# A nanobody against an ANTAR domain-containing protein

The surface covered by the nanobody was a largely helical face of an ANTAR domain-containing protein from Actinomycetes. Leucines lay along one helix among small polar residues and a glutamine, with an arginine toward one end. A methionine and a glycine from later in the chain formed an adjoining patch.

Target sequence: MADTATIGILQERAVRHGETLSEQLQTALNSRVTIEQAKGVLAVTGGLSMNDAFTALRAYARSHNLMLGNVARALAERKLDPALLLPRRDHTS

Starting nanobody sequence: QVQLVESGGGLVQAGGSLRLSCAASGITDSIEATGWYRQAPGKERELVAGIHISTGTTYYADSVKGRFTISRDNAKNTVYLQMNSLKPEDTAVYYCAAIDKDDPYNAYWGQGTQVTVSS

Computed backbone of the complex, before any changes:
């Protein structure tokens, strides 16, 4: 499967620096829900456990130099194809 | 690699005081900030207070200003929440969370400690 037709892949620049303490702590709280939603998407789409879904999410974020929360939000908002974070389907069938 | 253990919760009469502790163990060098949160039955978890580890900067929600004080003991890797003048509306499970400076979305969460304030 060639992945040249995937829509929504966008290079992500560094997130704004200098958030206040309250913003950082509120983001940690808010992102907990978004990350669980993203894990759920990967678990259902790829037949993964929640732990394996989190591992895939983190690996993608690190390999693309993206923040985990931004990747999770993109998955939850349907802006990122979950198949890009999963093993190739022909290897798993 | 960070584990958080909350303690100090319990039952207290209105007007009373409690001190909560959030003890961190493991590789704690990466912790940038610690927050206290609470969740009352049927409500969403909310931020109550926070402290930035390197600067000592603090934050308090309006509902607790003047009554709650957050502090830290770096030698023990412990953050405290001193809760004075407690009200029944302060009844909740209290959670601490620590934010990793290298991955701010990968917060470490404790299991929570129950605080019950009776009239």
């Amino acid at each position: 499967m060639a992945d040249t037709a995937t829509i929504g892949i966008l290079q992500e620049r560094a997130v704004r620096h200098g958030e206040t303490l309250s913003e950082q702590l509120q983001t940690a709280l808010n992102s907990r829900v978004t990350i669980e939603q993203a894990k759920g998407v990967l678990a259902v789409t790829g037949g993964l456990s929640m732990n394996d879904a989190f591992t895939a999410l983190r690996a993608y974020a690190r390999s693309h130099n993206l923040m985990l929360g931004n990747v999770a939000r993109a998955l939850a908002e349907r802006k990122l194809d979950p198949a890009l974070l999963l093993p190739r389907r022909d290897h798993t069938s | 690699q960070v584990q958080l253990v909350e303690s100090g919760g319990g039952l207290v009469q209105a007007g009373g005081s409690l001190r909560l502790s959030c003890a961190a163990s493991g590789i704690t060098d990466s912790i940038e900030a610690t927050g206290w949160y609470r969740q009352a039955p049927g409500k969403e978890r909310e931020l109550v207070a926070g402290i930035h580890i390197s600067t000592g900067t603090t934050y308090y929600a309006d509902s607790v200003k003047g009554r709650f004080t957050i502090s830290r003991d770096n030698a023990k890797n412990t953050v405290y929440l001193q809760m004075n003048s407690l009200k029944p509306e302060d009844t909740a499970v209290y959670y601490c969370a620590a934010i990793d400076k290298d991955d701010p979305y990968n917060a470490y969460w404790g299991q929570g400690t129950q605080v019950t304030v009776s009239s």

Residues are numbered sequentially along each chain, without an antibody numbering scheme. In the starting design, the binder's framework residues Tyr37, Arg45, Leu47 and Trp109 together covered target Ser22, Leu25, Leu29 and Arg32. From the binder's complementarity-determining regions (CDRs), Glu32 hydrogen-bonded to target Gln24, Tyr59 and Ile99 rested on the same helix, and Pro104 and Tyr105 reached target Met67.

Every structure and every effect on binding described here was computed rather than measured. A script chose the mutations, and each candidate was compared with its parent, the best design up to that point.

## Candidate 1: p.Tyr105His

Relative to the parent, p.Tyr105His in CDR3 made the predicted interaction stronger. The tyrosine had lain against target Thr27, Ser31, Met67 and Gly69, and histidine kept this footing while exchanging Met67 for Leu68. Binder Asp102 gained a salt bridge to target Arg62, binder Pro104 and Arg45 met target Gln24 and Arg32 respectively, and binder Ile99 left target Ala28. The smaller, polar ring may have let the whole loop settle more favorably. The mutation was carried forward.

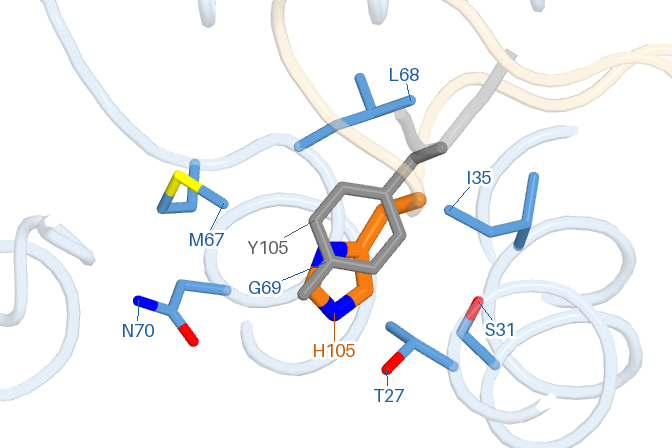
The p.Tyr105His site, with the old side chain in gray, the new one in orange, and target residues including Thr27, Ser31, Met67 and Leu68 in blue. The close-ups each come from a single predicted structure, whose polar contacts are dashed; the text goes by what most predictions agree on, which may be fewer bonds.

## Candidate 2: p.Tyr59Ile and p.Tyr108Asn

The pairing of p.Tyr59Ile in CDR2 with p.Tyr108Asn in CDR3 was flagged for a possible loss of predicted affinity. Ile59 retained the tyrosine's contacts with target Leu21 and Ser22 and added Leu25, whereas Asn108 gave up the packing against target Phe54. The salt bridge from binder Asp102 disappeared, and binder Pro104 traded target Gln24 and Thr27 for Met67. Loss of the aromatic contact was a plausible cause, but the two mutations were not separated. Neither was kept.

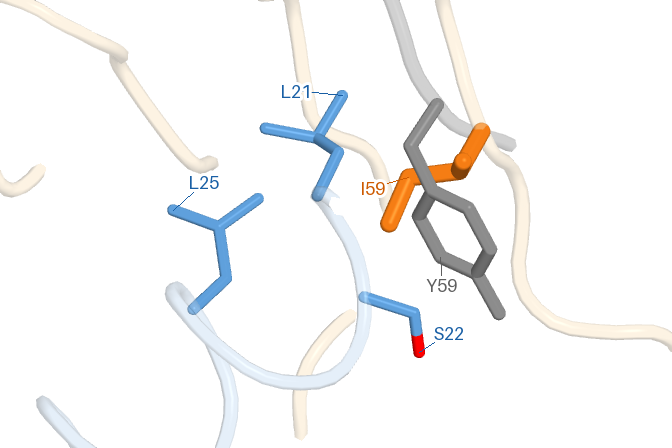
The p.Tyr59Ile site with target Leu21, Ser22 and Leu25.

## Candidate 3: p.Tyr108Trp

It seemed from the prediction that p.Tyr108Trp in CDR3 left affinity lower. Although aromatic, tryptophan did not inherit the tyrosine's contact with target Phe54 and found no lasting partner. Binder Asp102 again lost its salt bridge, while binder Pro104 and His105 picked up target Met67. The position appeared to need a ring of suitable size and shape, and Tyr108 stayed.

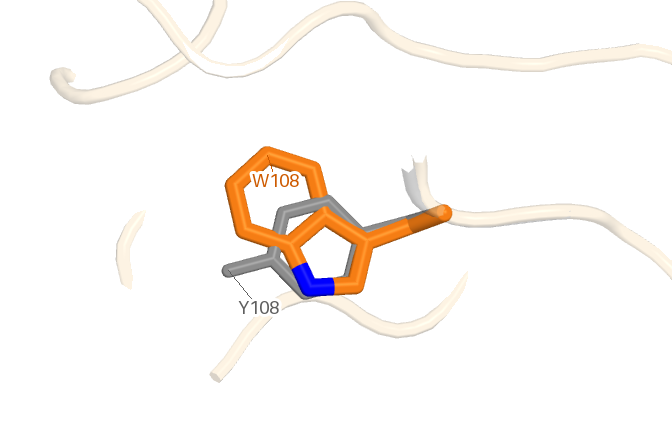
The p.Tyr108Trp site, with the old binder laid onto the new pose and no target residue near enough to draw.

## Candidate 4: p.His105Leu

Applied to this binder, p.His105Leu was predicted to be detrimental to binding. Leucine still touched target Thr27 and Gly69 but had Met67 in place of Ser31 and Leu68. Nearby, binder Asp103 lost its hydrogen bond to the backbone of target Leu68, and the salt bridge to target Arg62 broke. A branched hydrocarbon probably suited this partly polar site less well than a flat imidazole ring. The parent was retained.

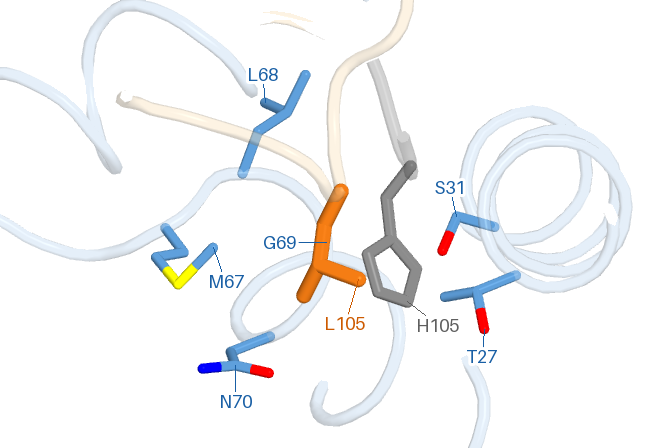
The p.His105Leu site among target Thr27, Ser31, Met67, Leu68 and Gly69.

## Candidate 5: p.Asp103Ser

Swapped into the parent, p.Asp103Ser in CDR3 severely impaired modelled binding. Aspartate had rested on target Met67 and hydrogen-bonded to the Leu68 backbone, but serine made no persistent contact. Binder Pro104 also came away from target Gln24 and Thr27. A carboxylate is a good acceptor for a backbone NH, and serine was probably too short to secure the loop in the same way. The mutation was discarded.

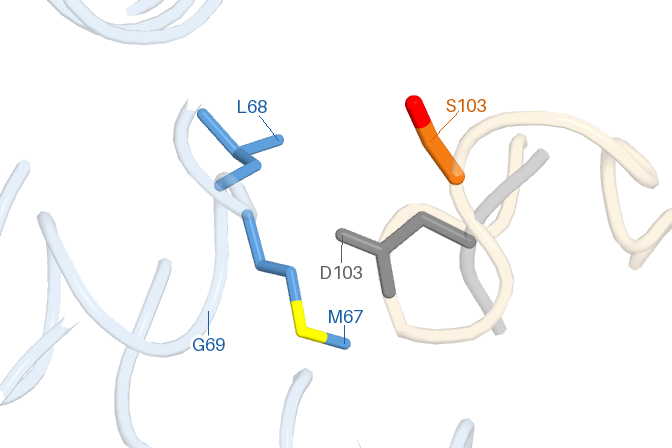
The p.Asp103Ser site beside target Met67, Leu68 and Gly69.

## Candidate 6: p.Ile99Ala

Compared with the parent, p.Ile99Ala near the start of CDR3 made the predicted interaction far weaker. Isoleucine had covered target Gln24 and Leu25. The alanine variant could not be placed reliably on the target, so its contacts were unknown. Trimming the side chain to a methyl group presumably left a gap over the hydrophobic face of the helix. Ile99 was retained.

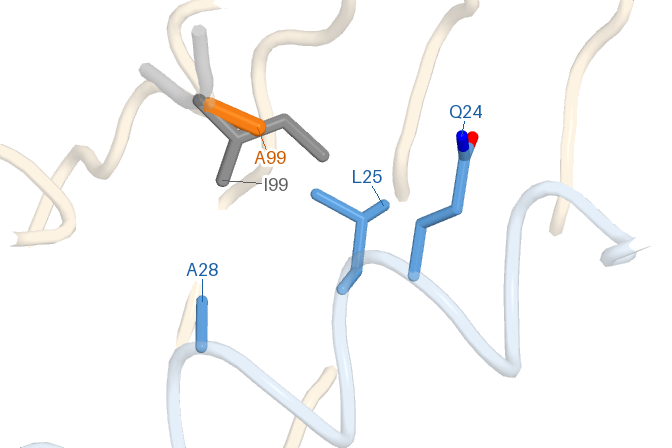
The p.Ile99Ala variant laid onto the parent's pose, with target Gln24, Leu25 and Ala28.

## Candidate 7: p.Ala33Ile and p.His52Arg

For p.Ala33Ile in CDR1 together with p.His52Arg in CDR2, the prediction signalled a possible affinity gain. Alanine had only grazed target Leu21 and Leu25, whereas isoleucine packed against both and against Gln24. Arg52 exchanged the histidine's contact with target Leu21 for a hydrogen bond to Gln24, which lost its bond to binder Glu32. Binder Tyr59 reached target Leu25, and binder Ile99 shifted from target Gln24 to Ala28.

Better burial of the leucines, the new hydrogen bond, or both could have been responsible. The salt bridge from binder Asp102 to target Arg62 was lost, suggesting that it was dispensable. Both mutations were carried forward.

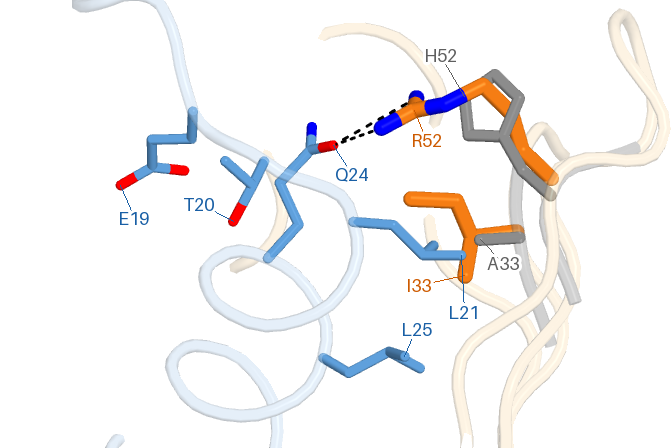
The p.Ala33Ile and p.His52Arg sites with target residues including Leu21, Gln24 and Leu25.

## Candidate 8: p.Asn106Gly

The CDR3 mutation p.Asn106Gly appeared to leave computed affinity lower. Asparagine had lain against target Arg58 and Leu68, and glycine instead offered Arg58 a backbone hydrogen bond. Binder Asp103 gained packing with target Leu68. These additions may have been too little to offset the missing side chain and the greater flexibility of glycine. The parent stood.

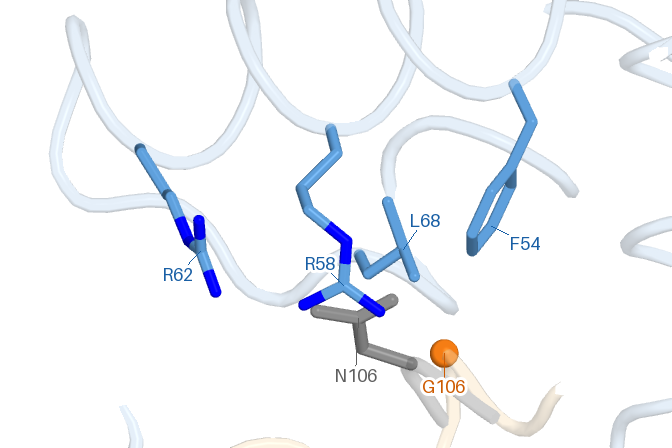
The p.Asn106Gly site with target Phe54, Arg58, Arg62 and Leu68.

## Candidate 9: p.Thr57Asn

In this binder, p.Thr57Asn in CDR2 was predicted to be roughly neutral for binding. Threonine and asparagine alike merely brushed target Leu21, and no other contact changed. An exchange of small polar residues at the rim apparently gave little to gain or lose. It was not adopted.

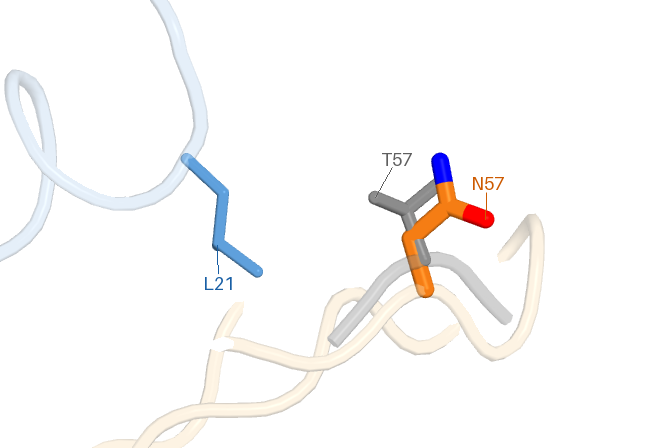
The p.Thr57Asn site beside target Leu21.

## Candidate 10: p.Asp103Phe

Introduced into the parent, p.Asp103Phe sharply reduced predicted binding. Phenylalanine has no side-chain acceptor for the backbone of target Leu68, and despite its hydrophobicity it also failed to hold Met67. Binder Pro104 lost target Gln24 and Thr27, and binder Tyr59 lost target Leu25. Taken with the serine result, this pointed to a need for aspartate's particular reach and hydrogen bonding. Asp103 remained.

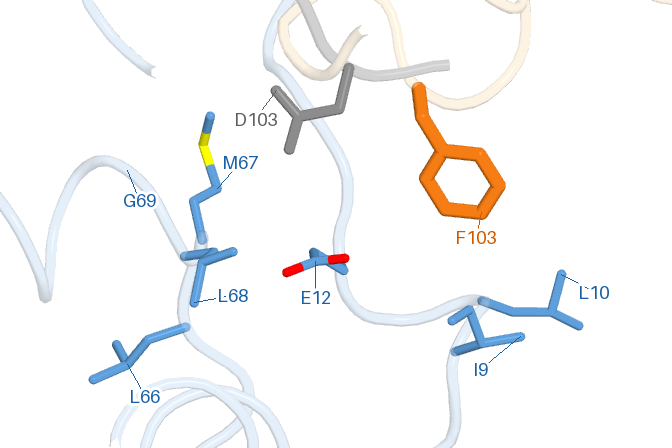
The p.Asp103Phe site with target residues including Met67, Leu68 and Gly69.

## Candidate 11: p.Arg52Tyr and p.His105Gln

Against the parent, p.Arg52Tyr in CDR2 and p.His105Gln in CDR3 together made the modelled interaction much weaker. Tyr52 leaned on target Leu21 and gave up the hydrogen bond to Gln24. Gln105 left target Thr27, Ser31 and Leu68, touching Met67 and bonding to the backbone of Gly69 and Asn70 instead. Binder Asp103 lost its hydrogen bond and Pro104 its hold on the helix. The new bonds seemed not to repay the contacts lost, although neither mutation could be blamed alone. Both were dropped.

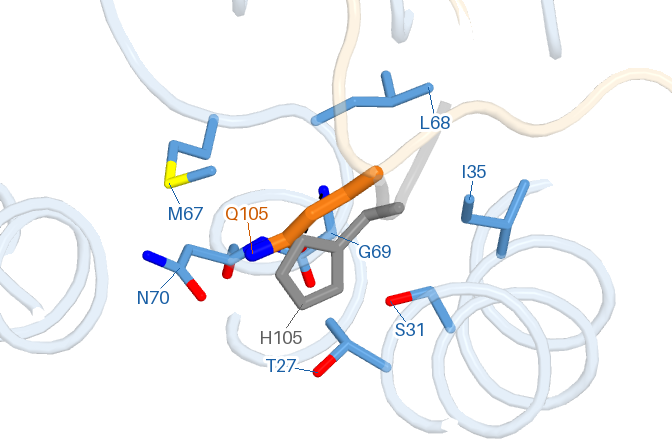
The p.His105Gln site among target Thr27, Ser31, Met67, Gly69 and Asn70.

## Candidate 12: p.Ile99Arg and p.Ala107Gly

The CDR3 pair p.Ile99Arg and p.Ala107Gly raised a flag for a possible large loss of predicted affinity. In the parent, Ile99 had sat on target Leu25 and Ala28, while Ala107 had scarcely reached Ala28 and Phe54. No dependable arrangement of the new complex emerged. A charge forced against nonpolar surface was a likely difficulty, though glycine might also have loosened the loop. The parent was kept.

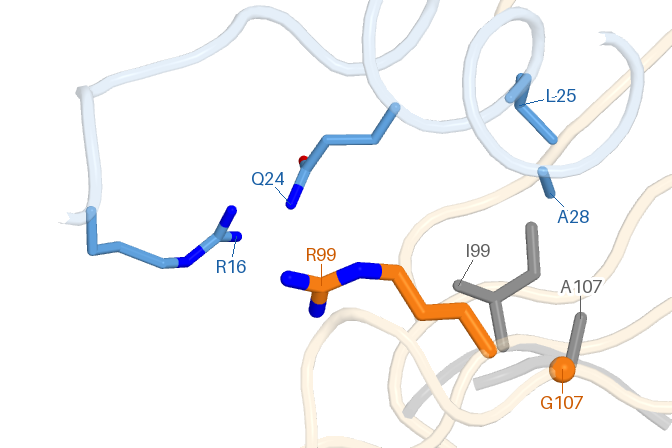
The variant with p.Ile99Arg and p.Ala107Gly laid onto the parent's pose, with target Arg16, Gln24, Leu25 and Ala28.

## Candidate 13: p.His105Phe

It appeared that p.His105Phe left expected affinity far lower. Phenylalanine preserved contact with target Thr27, Leu68 and Gly69 but replaced Ser31 with Met67. Binder Asp103 lost its bond to the target backbone, and binder Pro104 and Asn106 parted from target Gln24 and Arg58 respectively. A flat ring alone was evidently insufficient, which suggested that histidine's smaller size or its ring nitrogens mattered. The mutation was rejected.

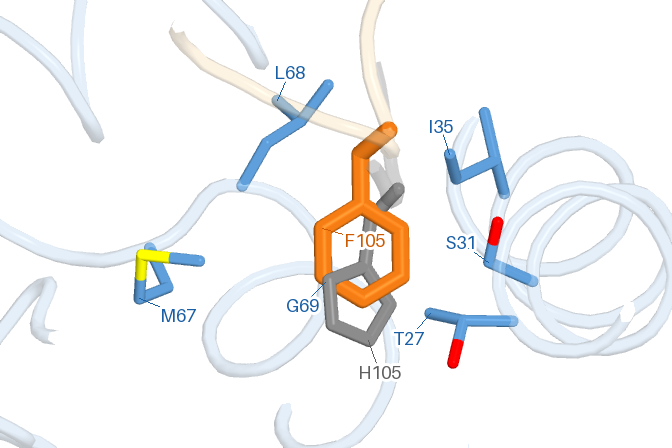
The p.His105Phe site among target Thr27, Ser31, Met67, Leu68 and Gly69.

## Candidate 14: p.His105Leu

Applied to a parent that now carried Ile33 and Arg52, p.His105Leu was predicted to be highly detrimental to binding. As in candidate 4, leucine abandoned target Ser31 and Leu68 for Met67. This time binder Asp103 kept its hydrogen bond, but binder Pro104 moved from target Gln24 and Thr27 to Met67, and binder Asn106 lost target Arg58. Position 105 thus seemed to influence how its neighbors sat, with details that depended on the parent. His105 stayed.

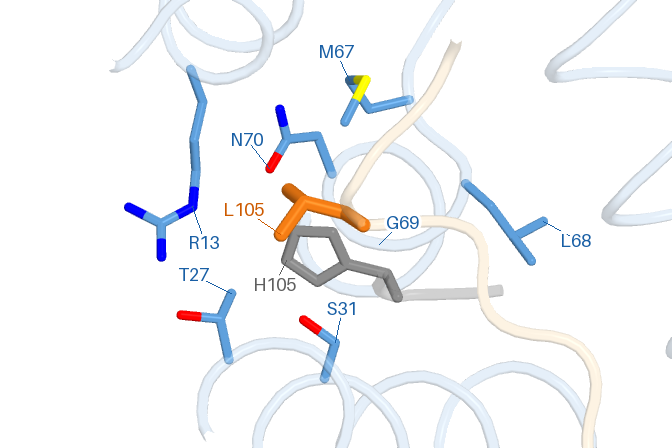
The p.His105Leu site with target residues including Arg13, Thr27, Ser31 and Met67.

## Candidate 15: p.Ser30Glu and p.Glu32Asp

Swapped into the parent, p.Ser30Glu and p.Glu32Asp in CDR1 boosted predicted binding. Ser30 had lacked a stable partner, whereas the longer, negatively charged glutamate formed a salt bridge with target Arg62. Binder position 32 made no lasting contact before or after. Binder Gln1 also came to touch target Asn51, and the backbone of binder Lys101 hydrogen-bonded to target Gln24. The new charge pair was the most direct explanation, but an indirect contribution from Asp32 could not be excluded. Both mutations were carried forward.

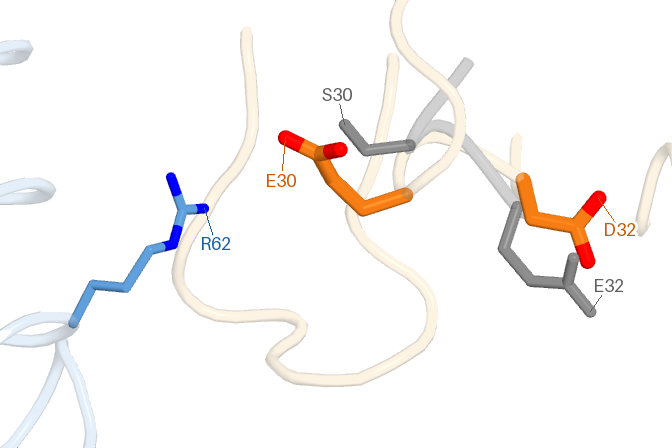
The p.Ser30Glu and p.Glu32Asp sites with target Arg62.

## Candidate 16: p.Tyr59Asn

Relative to the parent, p.Tyr59Asn in CDR2 made the computed interaction neither clearly stronger nor weaker. Asparagine touched target Leu21, Ser22 and Leu25 just as tyrosine had, and the other contacts were unchanged. The aromatic ring therefore seemed unnecessary here. With no advantage predicted, the mutation was set aside.

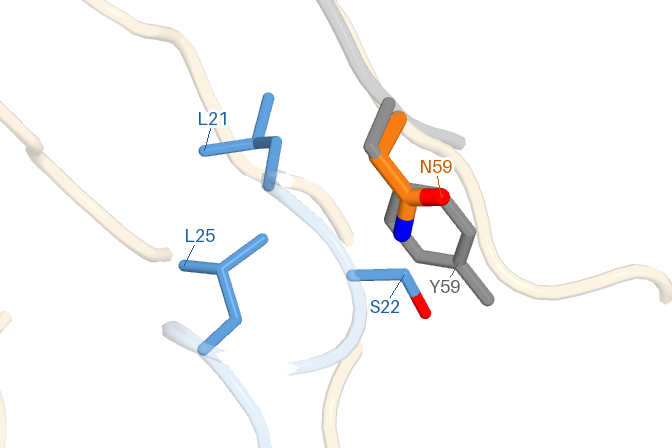
The p.Tyr59Asn site with target Leu21, Ser22 and Leu25.

## Candidate 17: p.Gly50Ile

The prediction for p.Gly50Ile in CDR2 pointed to a possible large loss of affinity. Glycine had made only glancing contact with target Leu21 and Leu25, and the isoleucine variant yielded no trustworthy placement. Although isoleucine generally packs well with leucines, there may have been no room for it here, or it may have disturbed the nanobody's own structure. Gly50 was retained.

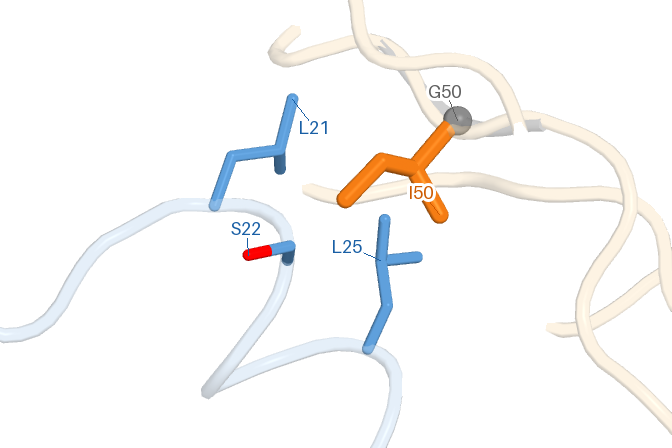
The p.Gly50Ile variant laid onto the parent's pose, with target Leu21, Ser22 and Leu25.

## The final design

The best design overall was candidate 15, which carried p.Ser30Glu, p.Glu32Asp, p.Ala33Ile, p.His52Arg and p.Tyr105His. Its predicted binding was far better than that of the starting nanobody, and its interface was modelled with confidence.

Final nanobody sequence: QVQLVESGGGLVQAGGSLRLSCAASGITDEIDITGWYRQAPGKERELVAGIRISTGTTYYADSVKGRFTISRDNAKNTVYLQMNSLKPEDTAVYYCAAIDKDDPHNAYWGQGTQVTVSS

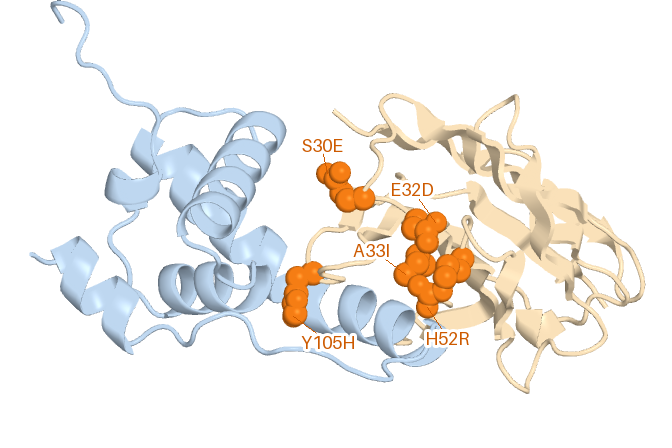
The whole final complex, with the target in pale blue, the binder in pale orange, and the side chains that differ from the start as orange spheres.

## What the target asked of a binder

The predictions favored fitted hydrophobic cover over target Leu21, Leu25, Ala28 and Leu29. Binder Ile99 and Ile33 supplied it, alongside the framework residues Tyr37, Leu47 and Trp109, which were never varied. Around this core, the favored design offered a long hydrogen-bond donor, Arg52, to target Gln24 and an acid, Glu30, to target Arg62. Ile33, Arg52 and Glu30 each arrived with another mutation, so their individual worth remained uncertain.

In CDR3, the predictions favored aspartate at 103 to bond with the backbone of target Leu68, and a compact polar ring, histidine, at 105 between target Thr27, Ser31, Leu68 and Gly69. They also preferred asparagine at 106 against target Arg58 and tyrosine at 108 against target Phe54. Binder positions 57 and 59 each tolerated asparagine without benefit.

The changes to avoid, on these predictions, were shrinking or probably charging binder Ile99, putting a bulky residue in place of Gly50, removing the side chain of Asn106, enlarging Tyr108, and giving up Asp103 or His105. Added hydrophobicity accompanied a gain at position 33, which faced the target's leucines, but was disfavored where it displaced the closely fitted polar residues of CDR3.